The target was the endoribonuclease YbeY from the Patescibacteria group.

Target sequence: MNSLWEKLKNRVLGRKYDLSLFFLPEKEMRRLNSTYRKKDYPANVLSFPLSKTAGEILINSFYKRKVKASTYLFIHSLLHLKGLGHGKRMSETETRMLRAIYPERYEAIMKEFFVSE

Starting nanobody sequence: ELQLVESGGGLVQAGGSLTVSCAASGFTFSTSAMGWSRQAPGKERELVAYITARGVAVYEDTVKGRFTISRDNAKNTLYLQMNSLKPEDTAMYYCARLRFLGGSAIYWGQGTQVTVSG

Predicted complex (target, then binder):
């Protein structure tokens, strides 16, 4: 995580966007999901807009070594910070972006998260 | 233009407490993730605590429960409260602004020395 993620961030949010990203343990992701989303399970990813030009992405450390899965979660989070909500536009945009990176695996990667959200 | 100035280090007895601080300038502090690293003689620099822009604090296992990282966005200042200090905590302590990838950090200060005796 690597120059690809920097290119994705710059494409979606722009070079001047101040992004913070951390991998956090499952217990912290559960605590934050309960506090901010009122859900009693560990989140896969949480995105927080801090200003028009700054945001923070927190990814469950379960995905730290799962490069394809964490890349999907990263793209998903970038689009949320850009202002897209869940829905068809989000799904089509993230599919297009993930397919460009993993043309053979993108469907399998996204299916992994279909039931956990 | 980015500047991080650490202060508050010193000599302290084992079991004692000390707070180090870091004055930051040259970037938007309130939306930046910040951390404290330390380097003991003959060892590599290690990140011992960090705090996200939202104020989520994370600690390395050897300091968890003894150290508290905090931030004052109005004063552009980062703090590390160190309690129950041990001789193995002796190190130069560095303030860091964290980059978004992989725990990378920017270190611009000279550090502040913490020495734990006894």
């Amino acid at each position: 995580m690597n120059s690809l993620w920097e290119k994705l961030k710059n494409r979606v949010l722009g070079r001047k966007y101040d992004l913070s990203l951390f991998f956090l343990p499952e217990k912290e992701m559960r605590r934050l999901n309960s506090t901010y989303r009122k859900k009693d399970y560990p989140a896969n990813v949480l995105s927080f807009p801090l200003s028009k030009t700054a945001g923070e992405i927190l990814i469950n450390s379960f995905y730290k070594r799962k490069v394809k899965a964490s890349t999907y979660l990263f793209i998903h989070s970038l689009l949320h910070l850009k202002g897209l909500g869940h829905g068809k536009r989000m799904s089509e945009t993230e599919t297009r972006m993930l397919r460009a990176i993993y043309p053979e695996r993108y469907e399998a990667i996204m299916k992994e998260f279909f039931v956990s959200e | 233009e980015l500047q991080l100035v650490e202060s508050g280090g010193g000599l302290v007895q084992a079991g004692g407490s000390l707070t180090v601080s870091c004055a930051a300038s040259g970037f938007t502090f309130s939306t930046s993730a910040m951390g404290w690293s330390r380097q003991a003689p003959g060892k590599e620099r290690e990140l011992v605590a960090y705090i996200t822009a939202r104020g989520v604090a994370v600690y390395e296992d050897t300091v968890k429960g003894r150290f508290t990282i905090s931030r004052d966005n109005a004063k552009n200042t980062l703090y590390l409260q160190m309690n129950s200090l041990k001789p193995e905590d002796t190190a130069m302590y560095y303030c860091a602004r964290l980059r978004f990838l992989g725990g990378s950090a920017i270190y611009w200060g000279q550090g502040t020395q913490v020495t734990v005796s006894g």

All structures and binding effects described here were predicted by a model, and experiments might show something different.

The first mutant, T28S/F100Y/L101F, altered the nanobody's CDR1 and CDR3 loops. T28 had only grazed the target's D18, while F100 had rested against target residues E6, K9, L19, S20 and L21, and L101 against M1, N2 and W5. Predicted affinity fell relative to the starting design. No reliable binding pose emerged, so there were no new contacts to interpret, and the loss could not be assigned to any one edit.

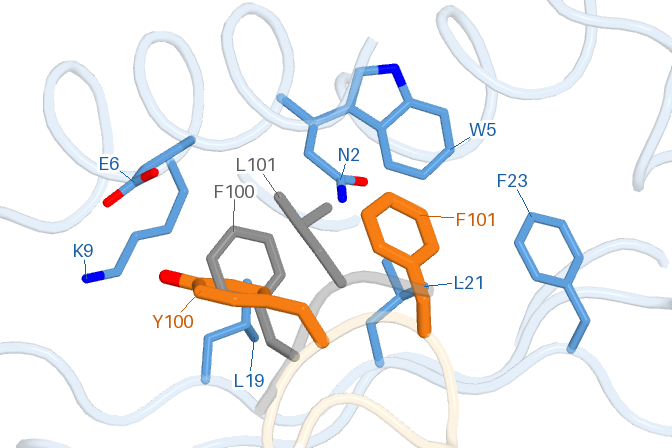
L101F and F100Y near target residues N2, W5, E6 and L21, with old side chains in gray, new ones in orange and target residues in blue. Here and below, any dashes link polar atoms that lie close in one sampled model; a bond that most other predictions lack is treated as absent in the text.

A33H/Y50S/V56D was also made from the starting design, where A33 and Y50 both lay against the target's F22 and V56 touched its L32. The combination was computed to be unfavorable. The mutant could not be placed on the target with confidence. Polar or charged replacements may have suited these hydrophobic partners poorly, though their separate effects were unknown.

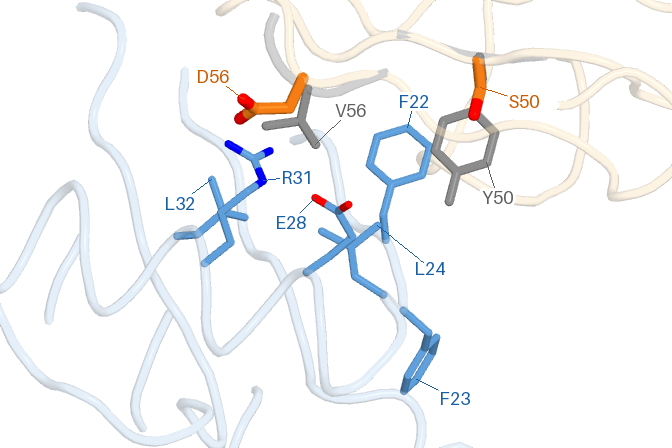
V56D and Y50S, overlaid on the earlier design's pose, near target residues F22, L24, E28 and L32.

L101I exchanged the CDR3 leucine that touched the target's M1, N2 and W5 for its isomer. Predicted affinity stayed about the same, and leucine was retained. The isoleucine, which branches closer to the backbone, leaned on the target's L21 instead. One hydrophobic contact seemed to have substituted for another of similar value.

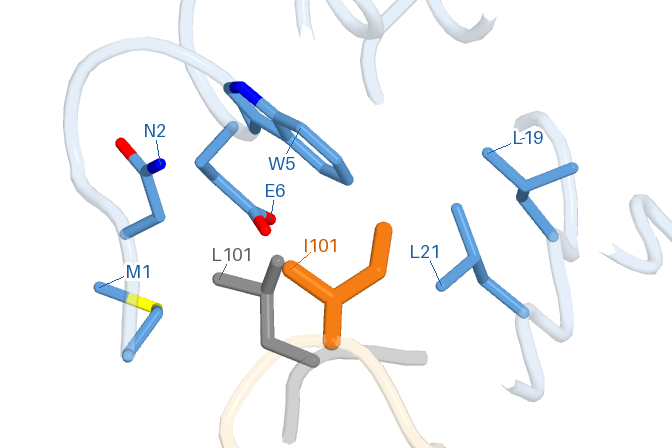
L101I with target residues M1, N2, W5 and L21.

T31L/T52H/F100W enlarged a side chain in each binding loop. T31 had contacted the target's L50 and A54, T52 had touched its F22 and hydrogen-bonded to its E56, and F100 had sat among its E6, K9 and L19 to L21. Together the edits lowered predicted affinity. The resulting pose was uncertain, leaving crowding by the larger residues as only a possible explanation.

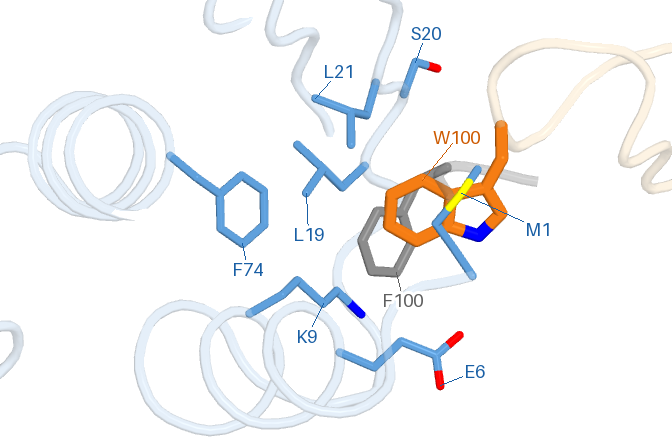
F100W among target residues E6, K9, L19, L21 and F74.

R54G removed a CDR2 side chain that had hydrogen-bonded to the target's Y36 and stretched across that ring and the target's F48 and L50. This edit was computed to be unfavorable, and no dependable pose was found. Glycine offers no side chain to cover a hydrophobic patch, and its flexibility may also have loosened the loop.

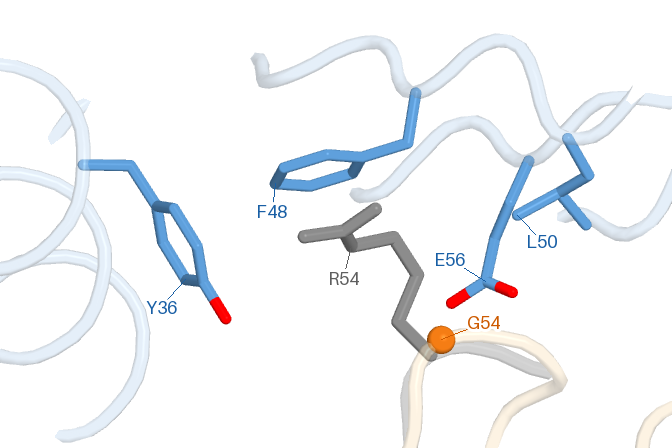
R54G beside target residues Y36, F48, L50 and E56.

R54V replaced the same arginine, with its contacts to the target's Y36, F48 and L50, by a short, branched hydrophobic residue. Predicted affinity rose sharply, making this the best design so far. V54 nestled against the target's F48 and formed a backbone hydrogen bond to its E56. The bond to Y36 was gone, and the binder's A53 no longer touched the target's L50. A compact nonpolar group probably covered F48 while letting the backbone settle beside E56, a combination that neither arginine nor glycine appeared to offer.

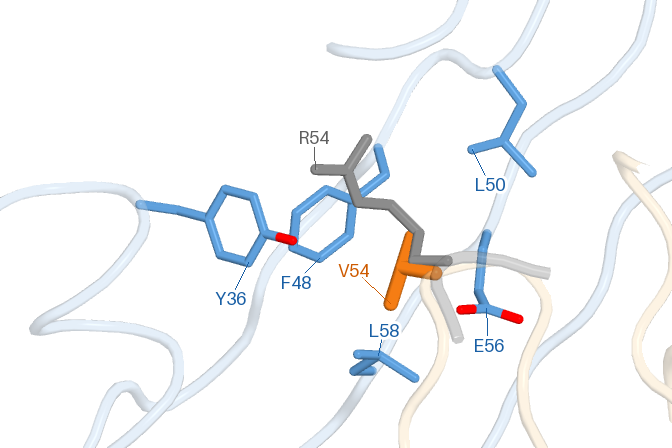
R54V with target residues Y36, F48, L50, E56 and L58.

With V54 carried forward, the next mutant was T31V/T52H/A53V. T31 had touched the target's L50 and A54, T52 had met its F22 and hydrogen-bonded to its E56, and the backbone of A53 had also bonded to E56. Predicted affinity dropped steeply. No trustworthy pose remained. Added bulk at binder positions 52 and 53 may have disrupted the bonds to E56, but no edit was tested alone.

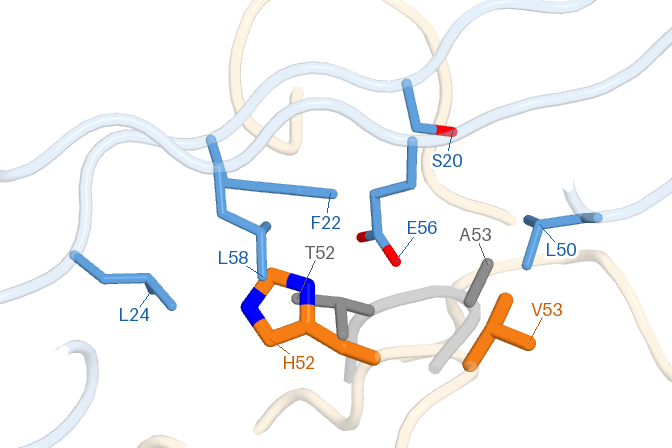
T52H and A53V near target residues F22, L50 and E56.

S32D put a negative charge on a CDR1 position that had only brushed the target's D18. The change was computed to be unfavorable. D32 made no lasting contact with the target, and the salt bridge between the binder's R97 and D18 disappeared. The new carboxylate probably repelled D18 or competed with it for the arginine, illustrating how a peripheral edit can disturb a neighbor's interaction.

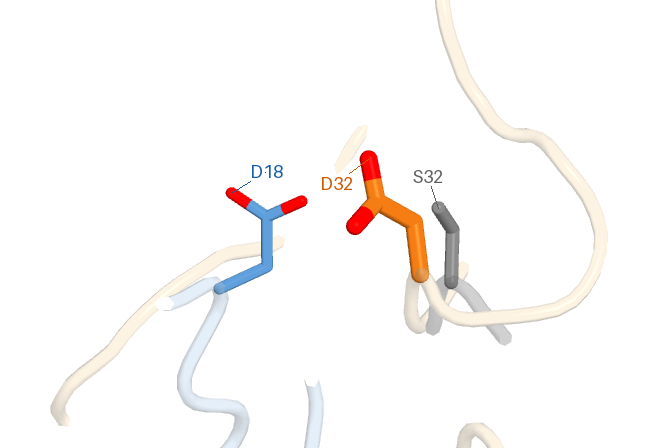
S32D beside target residue D18.

In V58I/R99G/A105G, the CDR2 valine had been in marginal contact with the target's L24, and neither CDR3 residue had touched the target consistently. Predicted affinity rose, and all three edits entered the best design so far. I58 now rested against L24, while both glycines lacked stable contacts. Isoleucine's extra carbon plausibly closed a small gap, although altered CDR3 flexibility or the removal of a charge could also have contributed.

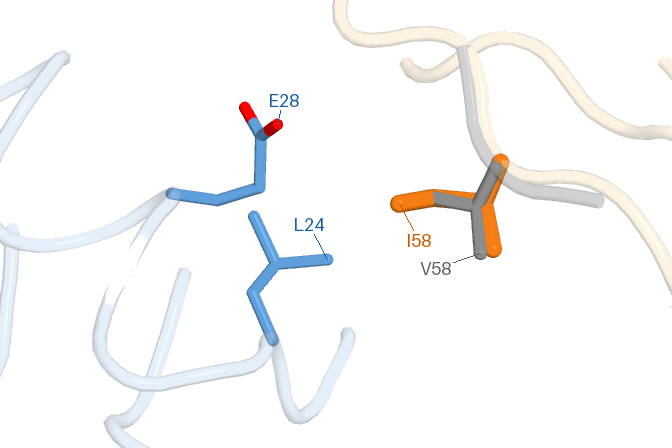
V58I with target residues L24 and E28.

I106T made a CDR3 residue with no persistent target contact smaller and more polar. It was computed to be favorable and was kept, so the best design so far carried R54V/V58I/R99G/A105G/I106T. The threonine did not engage the target either, and the contacts did not explain the gain.

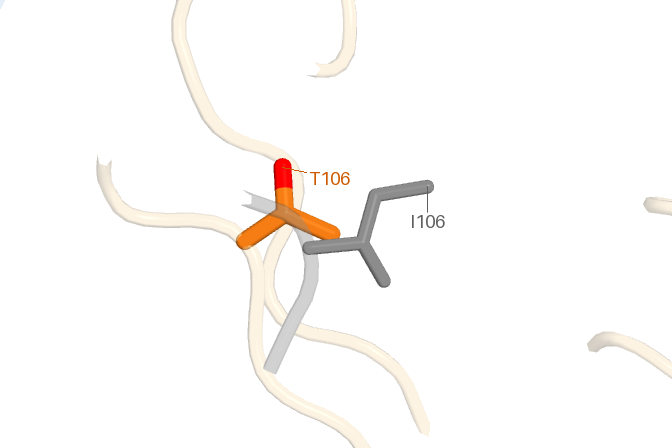
I106T, with no target residue close enough to be drawn.

Y50G stripped away the CDR2 aromatic ring that had lain against the target's F22. Predicted affinity fell. G50 made no stable target contact, although the binder's I58 now reached F22 and its L101 reached the target's L21. These adjustments apparently could not replace the broad surface that tyrosine had presented to the phenylalanine.

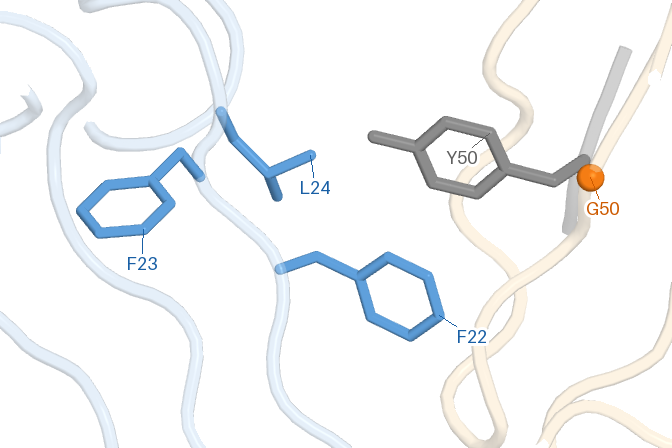
Y50G near target residues F22, F23 and L24.

A53T enlarged a residue whose contact had been a backbone hydrogen bond to the target's E56. The edit was computed to be unfavorable. T53 kept that bond, added another to E56 and touched the target's L50. However, the binder's T52 lost its own hydrogen bond to E56, and its T31 came away from the target's A54. The new contacts seemed to have displaced more useful ones, so judging the edited residue alone would have been misleading.

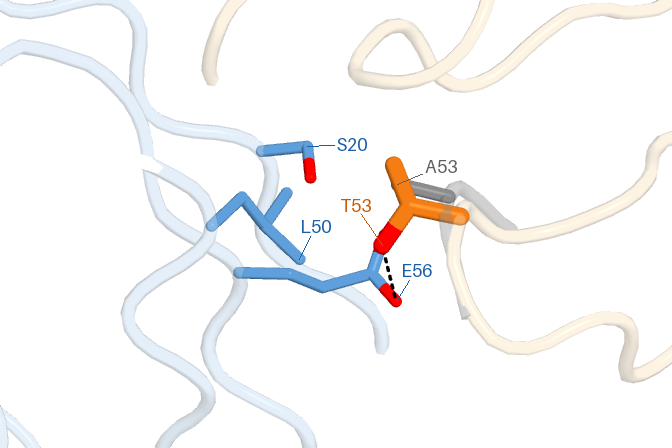
A53T with target residues S20, L50 and E56.

V54L lengthened the residue that sat against the target's F48 and bonded through its backbone to the target's E56. Predicted affinity went down. Leucine preserved both interactions, and the binder's T52 even gained packing against E56, so the contacts gave no clear reason. Valine's smaller size and its branching next to the backbone may simply have fitted this loop better.

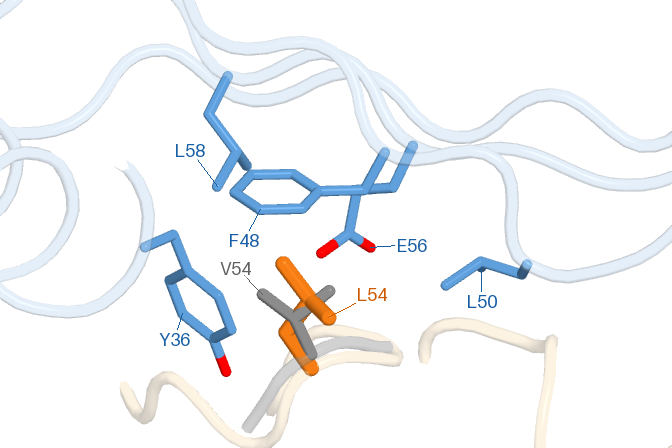
V54L beside target residues Y36, F48, L50 and E56.

S32R/T52S/R97Y changed both S32, which had skimmed the target's D18, and R97, which had formed a salt bridge with it. It also took a methyl group from T52, the partner of the target's F22 and E56. The set was computed to be strongly unfavorable. R32 took over the salt bridge and hydrogen-bonded to the target's S20, Y97 scarcely reached D18, and S52 kept threonine's contacts. Elsewhere, L101 gained the target's L21 and V56 lost its E28. The relocated bridge may have been a poor substitute, though the missing methyl group could also have mattered.

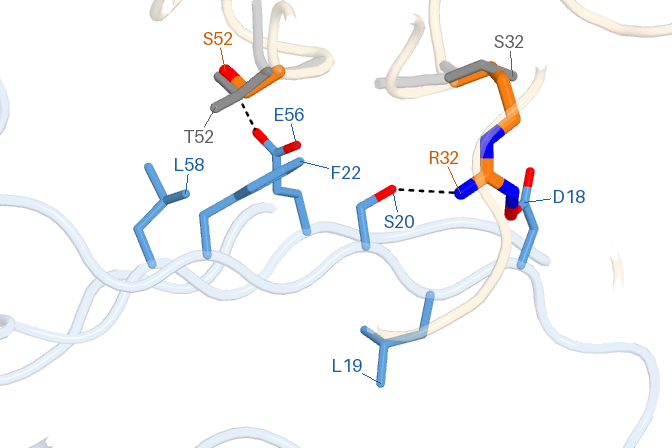
T52S and S32R with target residues D18, S20, F22 and E56.

T52E introduced an acidic side chain where threonine had touched the target's F22 and hydrogen-bonded to its E56. A large fall in predicted affinity followed, and the mutant had no convincing pose. A longer, negatively charged residue would be expected to repel E56, and it could not donate a hydrogen bond as the hydroxyl could.

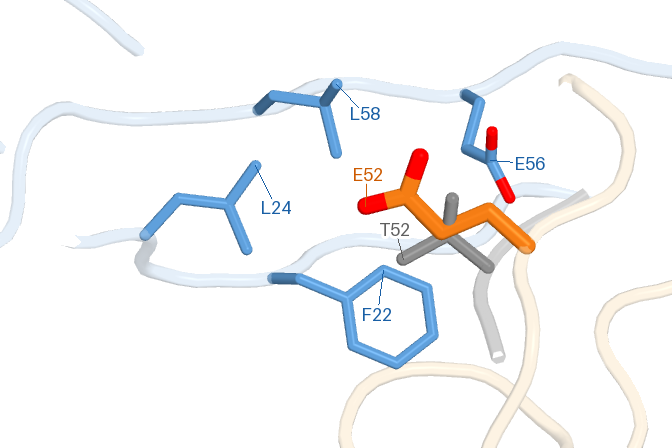
T52E near target residues F22, L24, E56 and L58.

T52N/V56I/L101Q again replaced the threonine beside the target's F22 and E56. V56 had by now been in contact with the target's L24, E28 and L32, and L101 with its N2 and W5. Predicted affinity fell sharply. The binding geometry was too uncertain to read. Asparagine may have misplaced the hydrogen bond, or glutamine may have matched W5 poorly, but the three effects could not be separated.

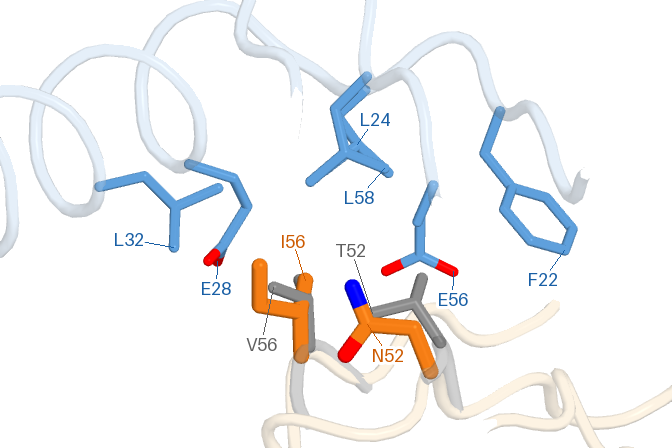
V56I and T52N, overlaid on the earlier design's pose, near target residues F22, L24, E28, L32 and E56.

V54A/I58V/G105A shortened the valine on the target's F48 and the isoleucine on its L24, and restored alanine at a position without steady target contact. This mutant was computed to be highly unfavorable. The binder's A54 still touched F48 and kept its backbone bond to E56, but V58 hardly met L24. The binder's R97 lost its salt bridge to D18 as T31 gained a hydrogen bond there, V56 left the target's E28, and F100 traded packing on the target's L21 for a bond between backbones. Thinner hydrophobic contacts may have let the whole interface shift, with no single edit clearly responsible.

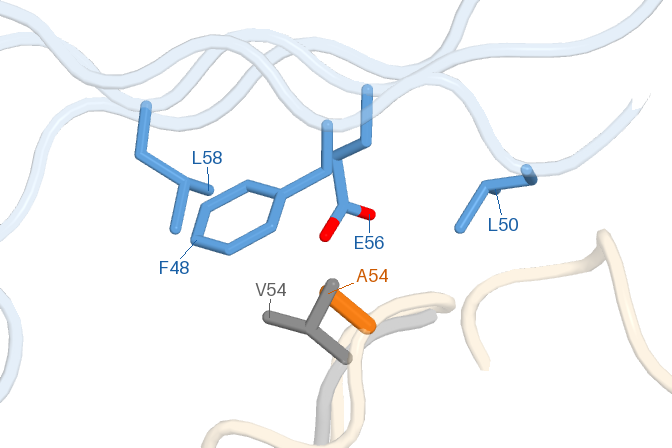
V54A with target residues F48, L50, E56 and L58.

T52A removed the hydroxyl and a methyl group from the threonine that met the target's F22 and E56. Predicted affinity fell by a wide margin. Alanine still touched F22, which the binder's I58 now also reached, but the hydrogen bond to E56 was gone. T31 also lost the target's A54, and V56 its E28. Since this edit added neither bulk nor charge, it suggested that threonine's hydrogen bond itself helped to position the binder.

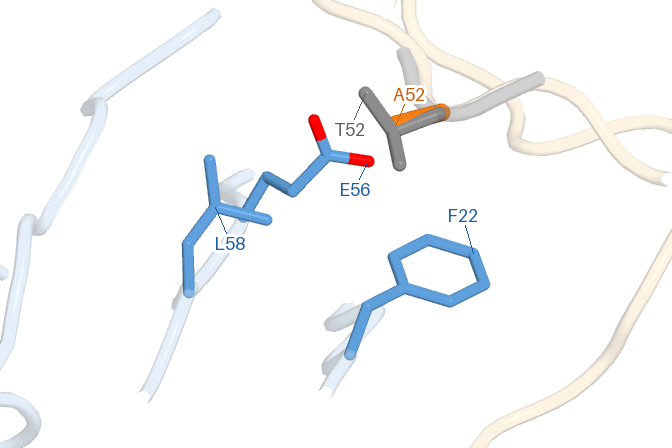
T52A beside target residues F22, E56 and L58.

Y50I/A53I/L101H replaced the tyrosine on the target's F22, the alanine whose backbone bonded to its E56, and the leucine against its N2 and W5. The edits were computed to be very unfavorable, and no pose could be assigned with confidence. Losing the ring and crowding position 53 would both agree with the earlier single edits, though the histidine may have contributed too.

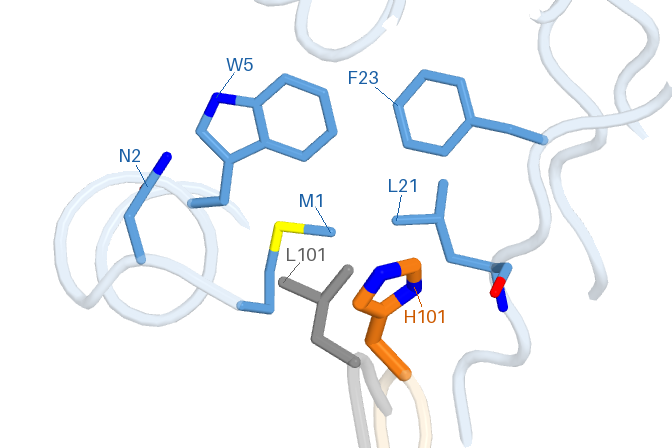
L101H near target residues M1, N2, W5 and L21.

The best design overall was R54V/V58I/R99G/A105G/I106T, with a confidently modelled interface and a predicted affinity far above that of the starting nanobody.

Final sequence: ELQLVESGGGLVQAGGSLTVSCAASGFTFSTSAMGWSRQAPGKERELVAYITAVGVAIYEDTVKGRFTISRDNAKNTLYLQMNSLKPEDTAMYYCARLGFLGGSGTYWGQGTQVTVSG

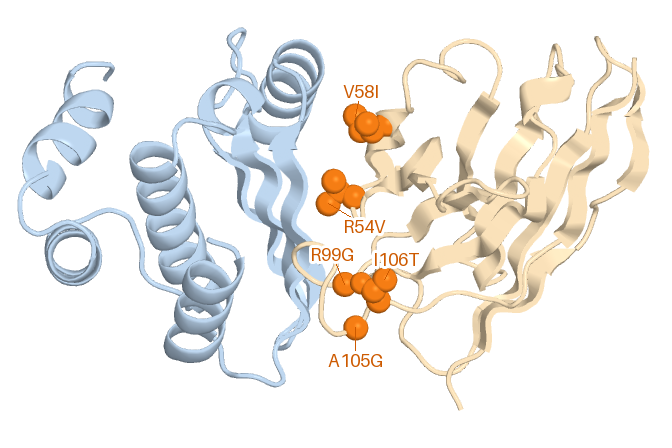
The final complex, with the target in pale blue, the binder in pale orange and side chains that differ from the start as orange spheres.

The predictions favored a binder that covered the hydrophobic residues of the target's strands while supplying hydrogen bonds to its E56. CDR2 did much of this work. Threonine was preferred at binder position 52 for its bond to E56, and a small alanine at 53 left that bond intact. At 54, a compact valine against the target's F48 outperformed arginine, glycine and leucine. The binder's aromatic Y50 joined A33 and L98 around the target's F22, while the aliphatic V56 and I58 covered its L24.

Around this core, the binder's T31 met the target's L50 and A54, and the positive R97 paired with its D18. The hydrophobic F100 and L101 lay against the target's N-terminal helix around W5, with isoleucine tolerated at 101, and S104 hydrogen-bonded to the target's E6. Threonine at binder position 106 was favored without a direct contact, whereas I58, G99 and G105 were supported only as a group.

The predictions argued against placing acidic residues beside the target's D18 or E56, removing the binder's hydroxyl at 52 or its ring at 50, and enlarging A53 or V54. They also gave reason to distrust new contacts that came at the expense of the existing bonds to E56 and D18.